Scientist: A tryptophan lies near the end of a helix at this site on the target, the nucleic acid/nucleotide deaminase of a polymorphic toxin system from Stackebrandtia albiflava.

The target sequence is: MGAALTPDEIADYLALLGTRDTKTRGAWIENGQLVEIISGRHDLAYEQAINYWRVGWQHHYPTVRGWQGDLATHAEVKAAIQMGWEGTSNRHRTMVINHAGGPCGGDLGCQDYLDTFIPPGCSLTVYYPGGYRIFGGRER

The starting design, an 85-residue minibinder, is: MKKAKKLLKKAMKELEKALPSDDKYLIQVRKHHNRVISSDATLFEYEQAFLQAAALLNLRKDKISKKSVKKIEKILKEAEKVLFN

Predicted structure:
Amino acid sequence: MGAALTPDEIADYLALLGTRDTKTRGAWIENGQLVEIISGRHDLAYEQAINYWRVGWQHHYPTVRGWQGDLATHAEVKAAIQMGWEGTSNRHRTMVINHAGGPCGGDLGCQDYLDTFIPPGCSLTVYYPGGYRIFGGRER
Amino acid sequence: MKKAKKLLKKAMKELEKALPSDDKYLIQVRKHHNRVISSDATLFEYEQAFLQAAALLNLRKDKISKKSVKKIEKILKEAEKVLFN
């Protein structure tokens, strides 16, 4: 495992993302550079996350109610889905988002459920202007 | 998982026949599919490979013949039953 990002590195990466406009922007940190994860509804990660909620998610988490399609547009969820595409167990990845409050909250927010998208044995660290959160994938 | 693996292979074969070989989403999905079926993959990984194939069909449905769409949907519905029911 590499060293954690310094406060100066985090500030530099967040400055590169810019201030949040209408949507949260997010990016991987790879080899000292940002690789942006595009928010929205018209890509493979979005459709994959929606299908997961439709056919699998409520089966695994029956106490959760309501629709969760908006999570599928979030950079954090797309990052988690993309981690699964690499197929490497025990990977630890790092991203930044430009939302000051961090991963979205609320009853069905990323703070509570991002780990359901992350592959088992993997983790995703999410840095944001107000701090950071580490999410580990749930075992099924 | 042997049954799910067979169904996923069948679905991917039909998707590969139905789409241009240079389609960007087909390339992504095939890469992930090939890694999953060639490894000692977990149930989670098979579920994600299924969901990705279904996502590819949804994104490209308008560019695939109706006959091929129906064939792929039938295969994927069977895979869904194996994986989630």

Colleague: That tryptophan is the target's Trp85. All structures and binding changes here are computed predictions, not observations. Each design is built from, and compared with, the best so far, the incumbent.

Scientist: What does Q28D do in the binder's second helix?

Colleague: Predicted affinity is about unchanged. Gln28 rests against the target's Leu44, while the shorter aspartate only grazes it, so that contact seems dispensable. The starting design remains the incumbent.

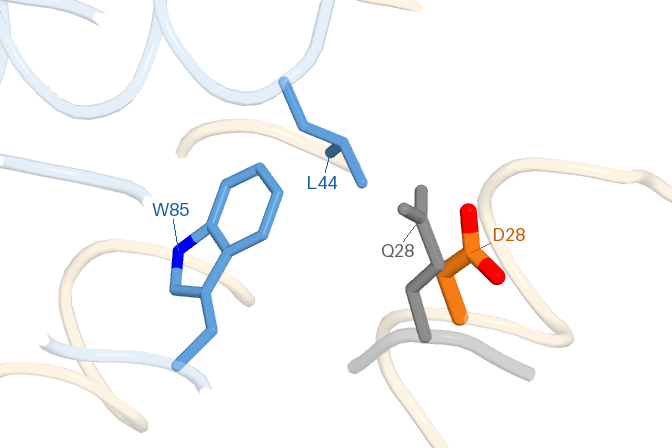
Q28D beside target Leu44 and Trp85, with the old side chain gray, the new one orange and target residues blue. Only one of the repeated predictions is pictured each time, with dashes for its possible hydrogen bonds; the description keeps to bonds found in a majority of the models.

Scientist: And R35E, along the same helix?

Colleague: The design is predicted to bind about equally well. Arg35 hydrogen-bonds to the backbone of target Gly84 and Trp85, whereas glutamate finds no lasting partner. Those bonds apparently add little, but with no gain, arginine stays.

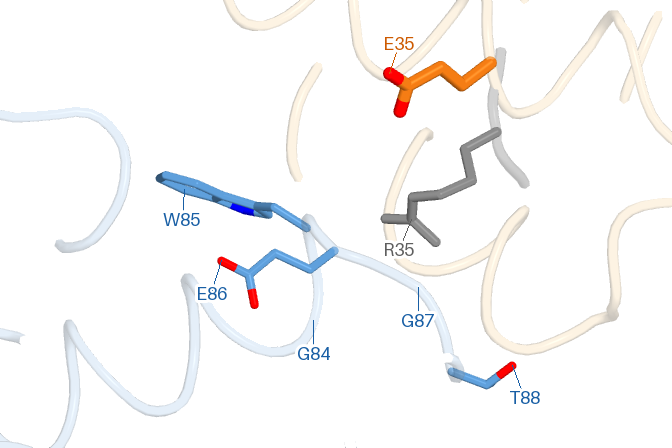
R35E with target residues Gly84 through Thr88.

Scientist: What about L59K in the third helix?

Colleague: It is predicted to bind worse, so it is dropped. Leu59 lies against target Asp43, Leu44 and Glu47. Lysine keeps Asp43 and hydrogen-bonds to the target's His42 backbone, but leaves Leu44 and Glu47. Binder Gln28 and Val29 also lose Leu44, suggesting that a nonpolar cluster loosens.

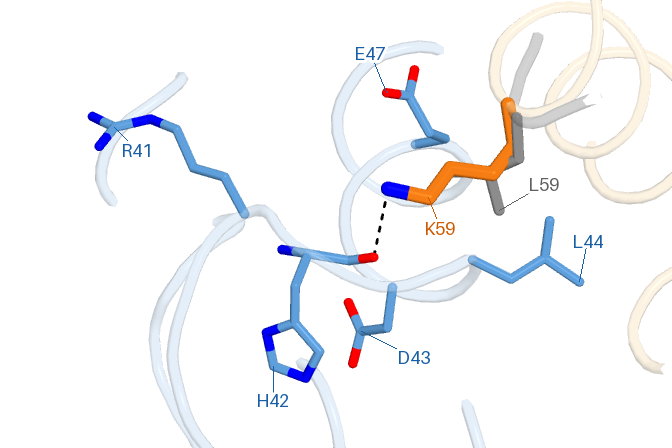
L59K with target His42, Asp43, Leu44 and Glu47.

Scientist: How does Q52T fare, also in the third helix?

Colleague: Predicted affinity holds level. Gln52 sits against target Gln48 and Trp85; threonine hydrogen-bonds to both and touches target Leu44. The new bonds bring no evident advantage, and the incumbent stands.

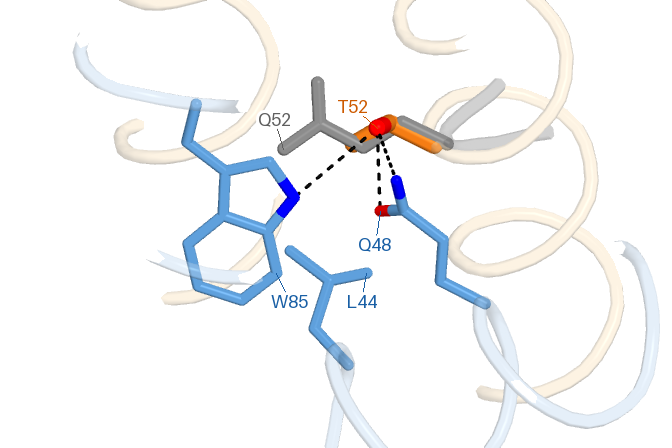
Q52T with target Leu44, Gln48 and Trp85.

Scientist: Suppose that helix takes E47Y and L51M together?

Colleague: The pair is computed to be unfavorable and is discarded. Binder Glu47 forms a salt bridge with target Arg140, which tyrosine exchanges for contact with target His60. Methionine keeps Leu51's target partners, Gln48, Asn51 and Tyr52. The lost charge pair is a plausible cause, though neither substitution is isolated.

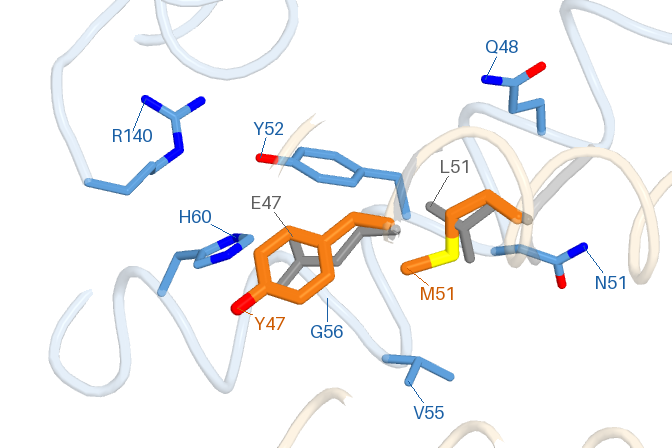
E47Y and L51M with target Gln48, Asn51, Tyr52, His60 and Arg140.

Scientist: What happens with E45I nearby?

Colleague: It is computed to be neutral and is not kept. Glu45 only brushes target Gly87, and isoleucine makes no persistent contact, as suits a peripheral position.

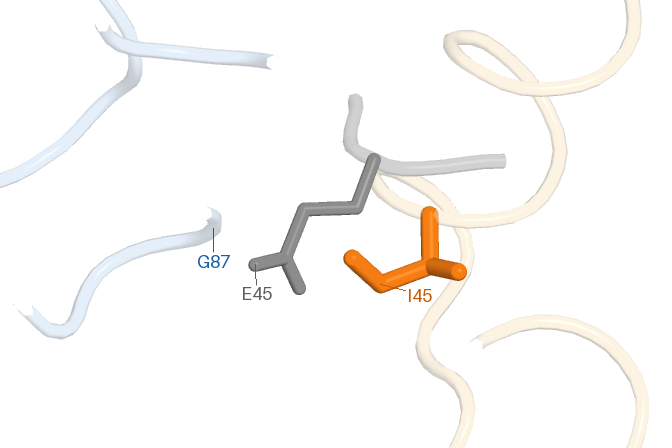
E45I with target Gly87.

Scientist: And its neighbor, with F44S?

Colleague: Predicted affinity rises, making this the incumbent. Phe44 leans on target Pro119 and Pro120, while serine scarcely reaches Pro120. Elsewhere, binder His32 gains a hydrogen bond to the target's Trp85 backbone, binder Gln48 meets target Gly84, and binder Asn58 meets target Glu47. Removing the ring may let the helices settle more comfortably.

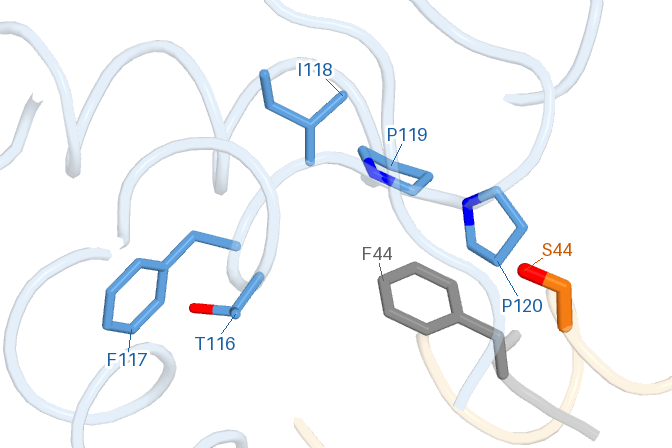
F44S with target residues Thr116 through Pro120.

Scientist: How about A55Y with E80D, spanning the third and fourth helices?

Colleague: This is a far poorer predicted binder, and both substitutions are dropped. In the incumbent, Ala55 nestles among target Leu44, Glu47 and Gln48, while Glu80 forms a salt bridge with target Arg54 and touches Val55. The new design has no reliably modelled placement. Tyrosine might crowd the interface, or aspartate might fall short, but the pair cannot tell us which.

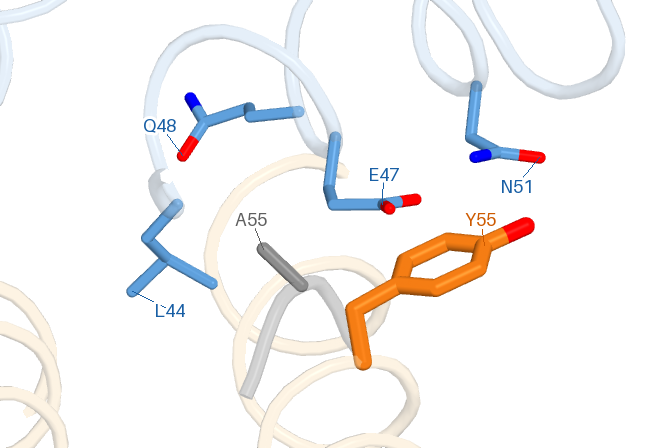
A55Y with target Leu44, Glu47, Gln48 and Asn51.

Scientist: What do Y25R, in the second helix, and E80L give?

Colleague: Predicted affinity falls steeply, so the incumbent stays. Arginine lies on target Asp43 and Leu44, as Tyr25 does, but leucine loses Glu80's hold on target Arg54 and Val55. Binder Gln28 and His32 also lose interactions with target Trp85. The missing salt bridge is suspect, although Y25R may contribute.

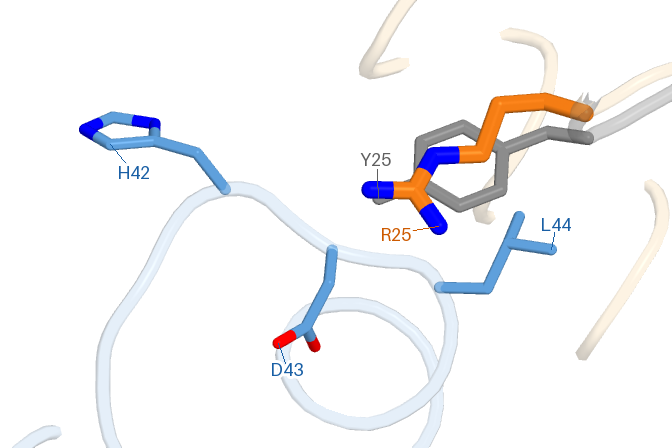
Y25R with target His42, Asp43 and Leu44.

Scientist: What is the result of S44Y?

Colleague: It is predicted to destabilize the complex, and serine stays. Where Ser44 hardly meets the target, tyrosine covers Gly84, Pro119, Pro120 and Arg140. However, binder Gln48 loses target Gly84, and binder Phe84 shifts from target Arg140 to His59. As with phenylalanine, a ring here seems to displace other interactions.

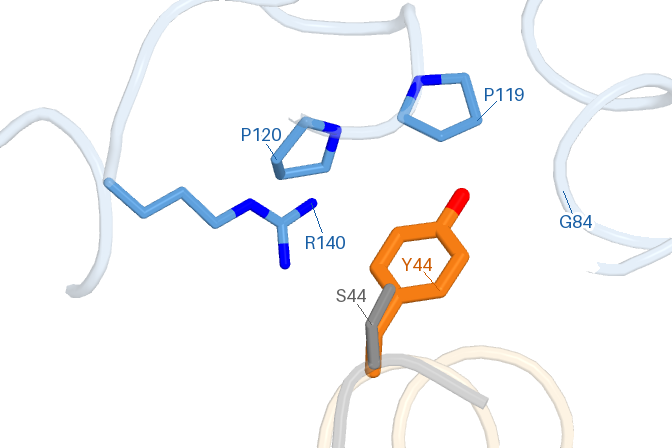
S44Y with target Gly84, Pro119, Pro120 and Arg140.

Scientist: How does L59R compare?

Colleague: The design is predicted to bind worse, so leucine remains. Arginine keeps Leu59's target neighbors, adding a salt bridge with Glu47 and hydrogen bonds to the Arg41 and Asp43 backbone. Yet binder Tyr25 loses target Asp43, and binder Gln28 and Val29 again lose target Leu44. Both long, positive side chains appear to disturb the second helix's packing.

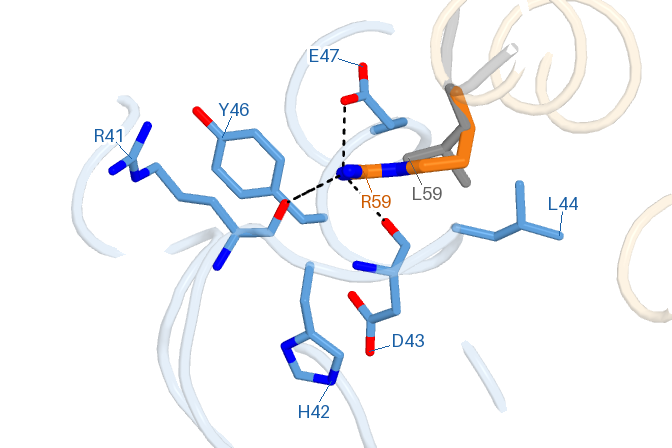
L59R with target Arg41, His42, Asp43, Leu44 and Glu47.

Scientist: And R35Y combined with A54H, in the third helix?

Colleague: Together they make a poorer predicted binder and are set aside. Tyrosine trades Arg35's bond to the target's Trp85 backbone for one to the Thr88 backbone, and touches Gly87. Histidine presses on target Asn51, which Ala54 only skims. Binder Asn58 and Phe84 switch partners too. These contacts don't reveal which substitution is responsible.

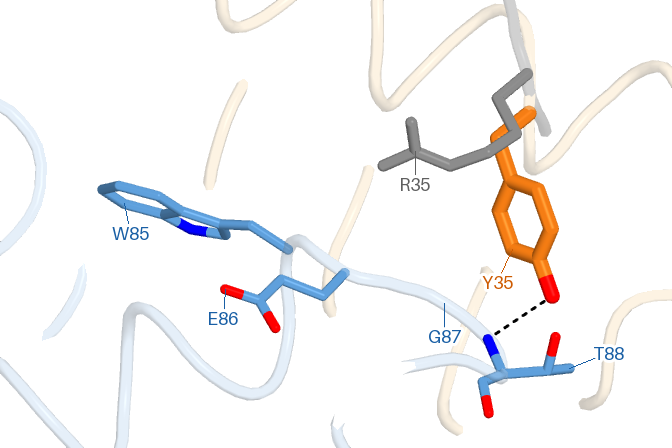
R35Y with target residues Trp85 through Thr88.

Scientist: What comes of Y25A with F84M, near the binder's C-terminus?

Colleague: Predicted affinity falls, and the incumbent is retained. Alanine keeps Tyr25's contact with target Leu44 but loses Asp43. Methionine leaves Phe84's target partners, Val55, Gly56 and Arg140, for His59. Broad aromatic rings may cover these patches better, though the two effects cannot be separated.

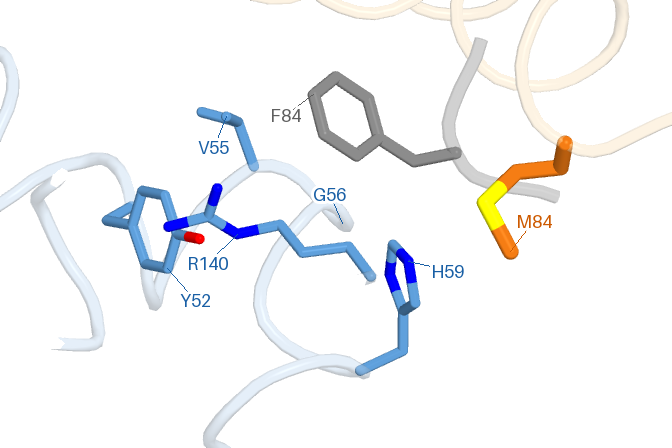
F84M with target Tyr52, Val55, Gly56, His59 and Arg140.

Scientist: What does Q52M do?

Colleague: It is predicted to stabilize the complex and becomes the incumbent. Both Gln52 and methionine lie against target Trp85, while binder His32 and Asn58 lose hydrogen bonds, so the contacts alone don't explain the gain. A flexible, nonpolar side chain probably suits the indole ring better than polar glutamine or threonine.

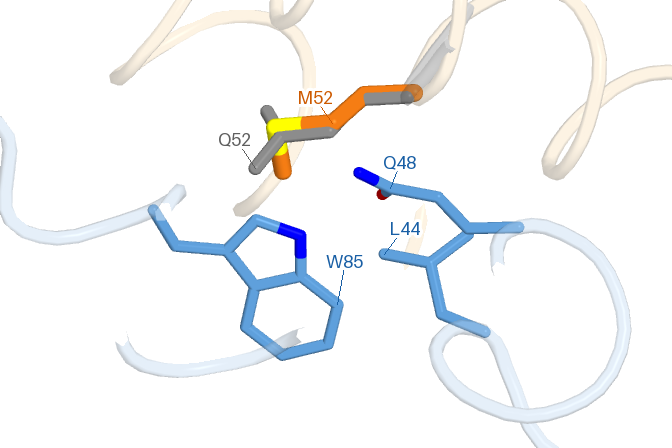
Q52M with target Leu44, Gln48 and Trp85.

Scientist: And E80D by itself?

Colleague: It is predicted to bind far worse, so glutamate stays. Aspartate still touches target Val55 but loses the salt bridge with Arg54, and binder Leu51, Asn58 and Leu59 each shed a contact. The charge is the same, so reach seems to matter. Every design that replaces Glu80 suffers a large predicted loss.

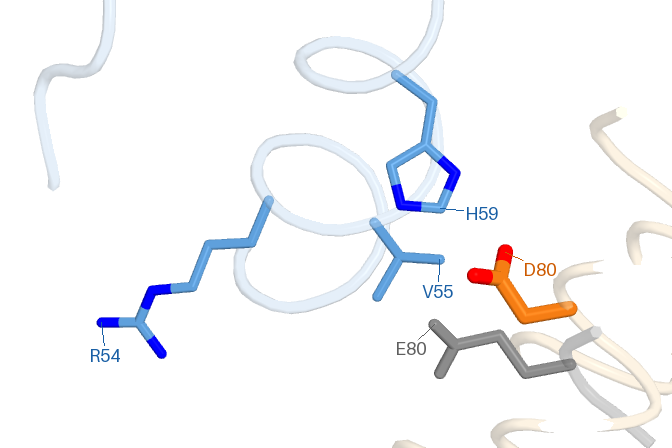
E80D with target Arg54, Val55 and His59.

Scientist: What about Q48N with N58K, both in the third helix?

Colleague: The pair is computed to be favorable and is carried forward. Asparagine keeps binder Gln48's hydrogen bond to target Gln48 and its contact with Gly84, adding a bond to the Gly84 backbone. Lysine rests on target Glu47, as Asn58 does. Binder His32 regains its bond to the target's Trp85 backbone, and binder Phe84 reaches target Tyr52. A shorter amide may fit better, and lysine may suit its acidic neighbor, but neither earns separate credit.

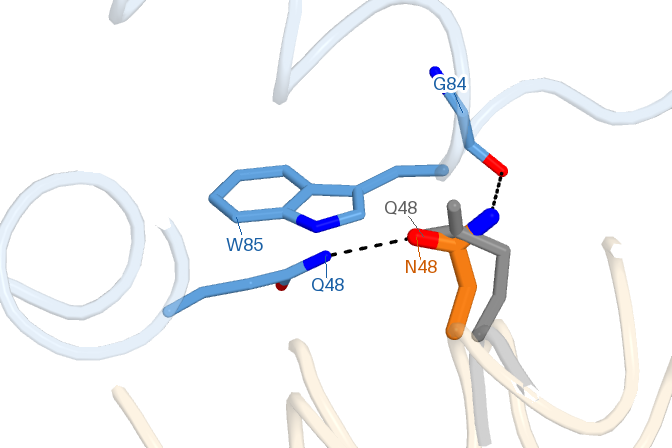
Q48N with target Gln48, Gly84 and Trp85.

Scientist: Which design is best overall?

Colleague: The one carrying F44S, Q48N, Q52M and N58K. It has a confidently modelled interface and is predicted to bind far better than the starting design.

Its sequence is: MKKAKKLLKKAMKELEKALPSDDKYLIQVRKHHNRVISSDATLSEYENAFLMAAALLKLRKDKISKKSVKKIEKILKEAEKVLFN

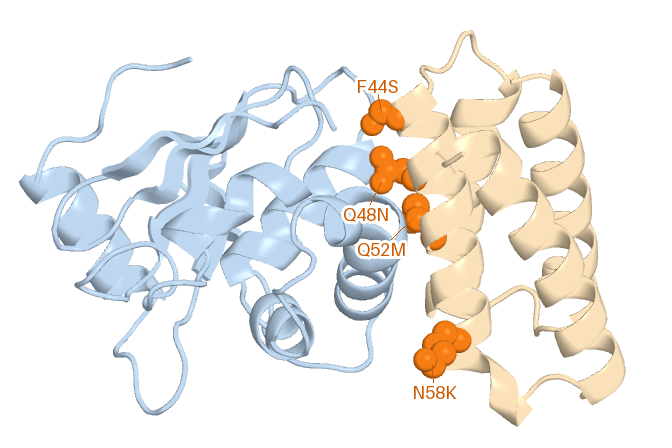
The final complex, with the target pale blue, the binder pale orange and side chains that differ from the start as orange spheres.

Scientist: So what does this target want from a binder?

Colleague: The predictions most clearly favor glutamate at binder position 80, long enough to reach target Arg54. They also favor nonpolar Leu59 beside target Leu44, Met52 against target Trp85, and small Ser44 near the target's prolines.

Evidence from paired substitutions is less certain. It supports Asn48 bonding to target Gln48 and Gly84, Lys58 beside target Glu47, binder Glu47 facing target Arg140, aromatic Tyr25 and Phe84, and small Ala55.

Binder positions 28, 35 and 45 tolerate the single substitutions tried. The predictions argue against shortening or neutralizing Glu80, putting a ring at binder position 44, or placing a long positive side chain at 59, even when the new residue adds contacts of its own.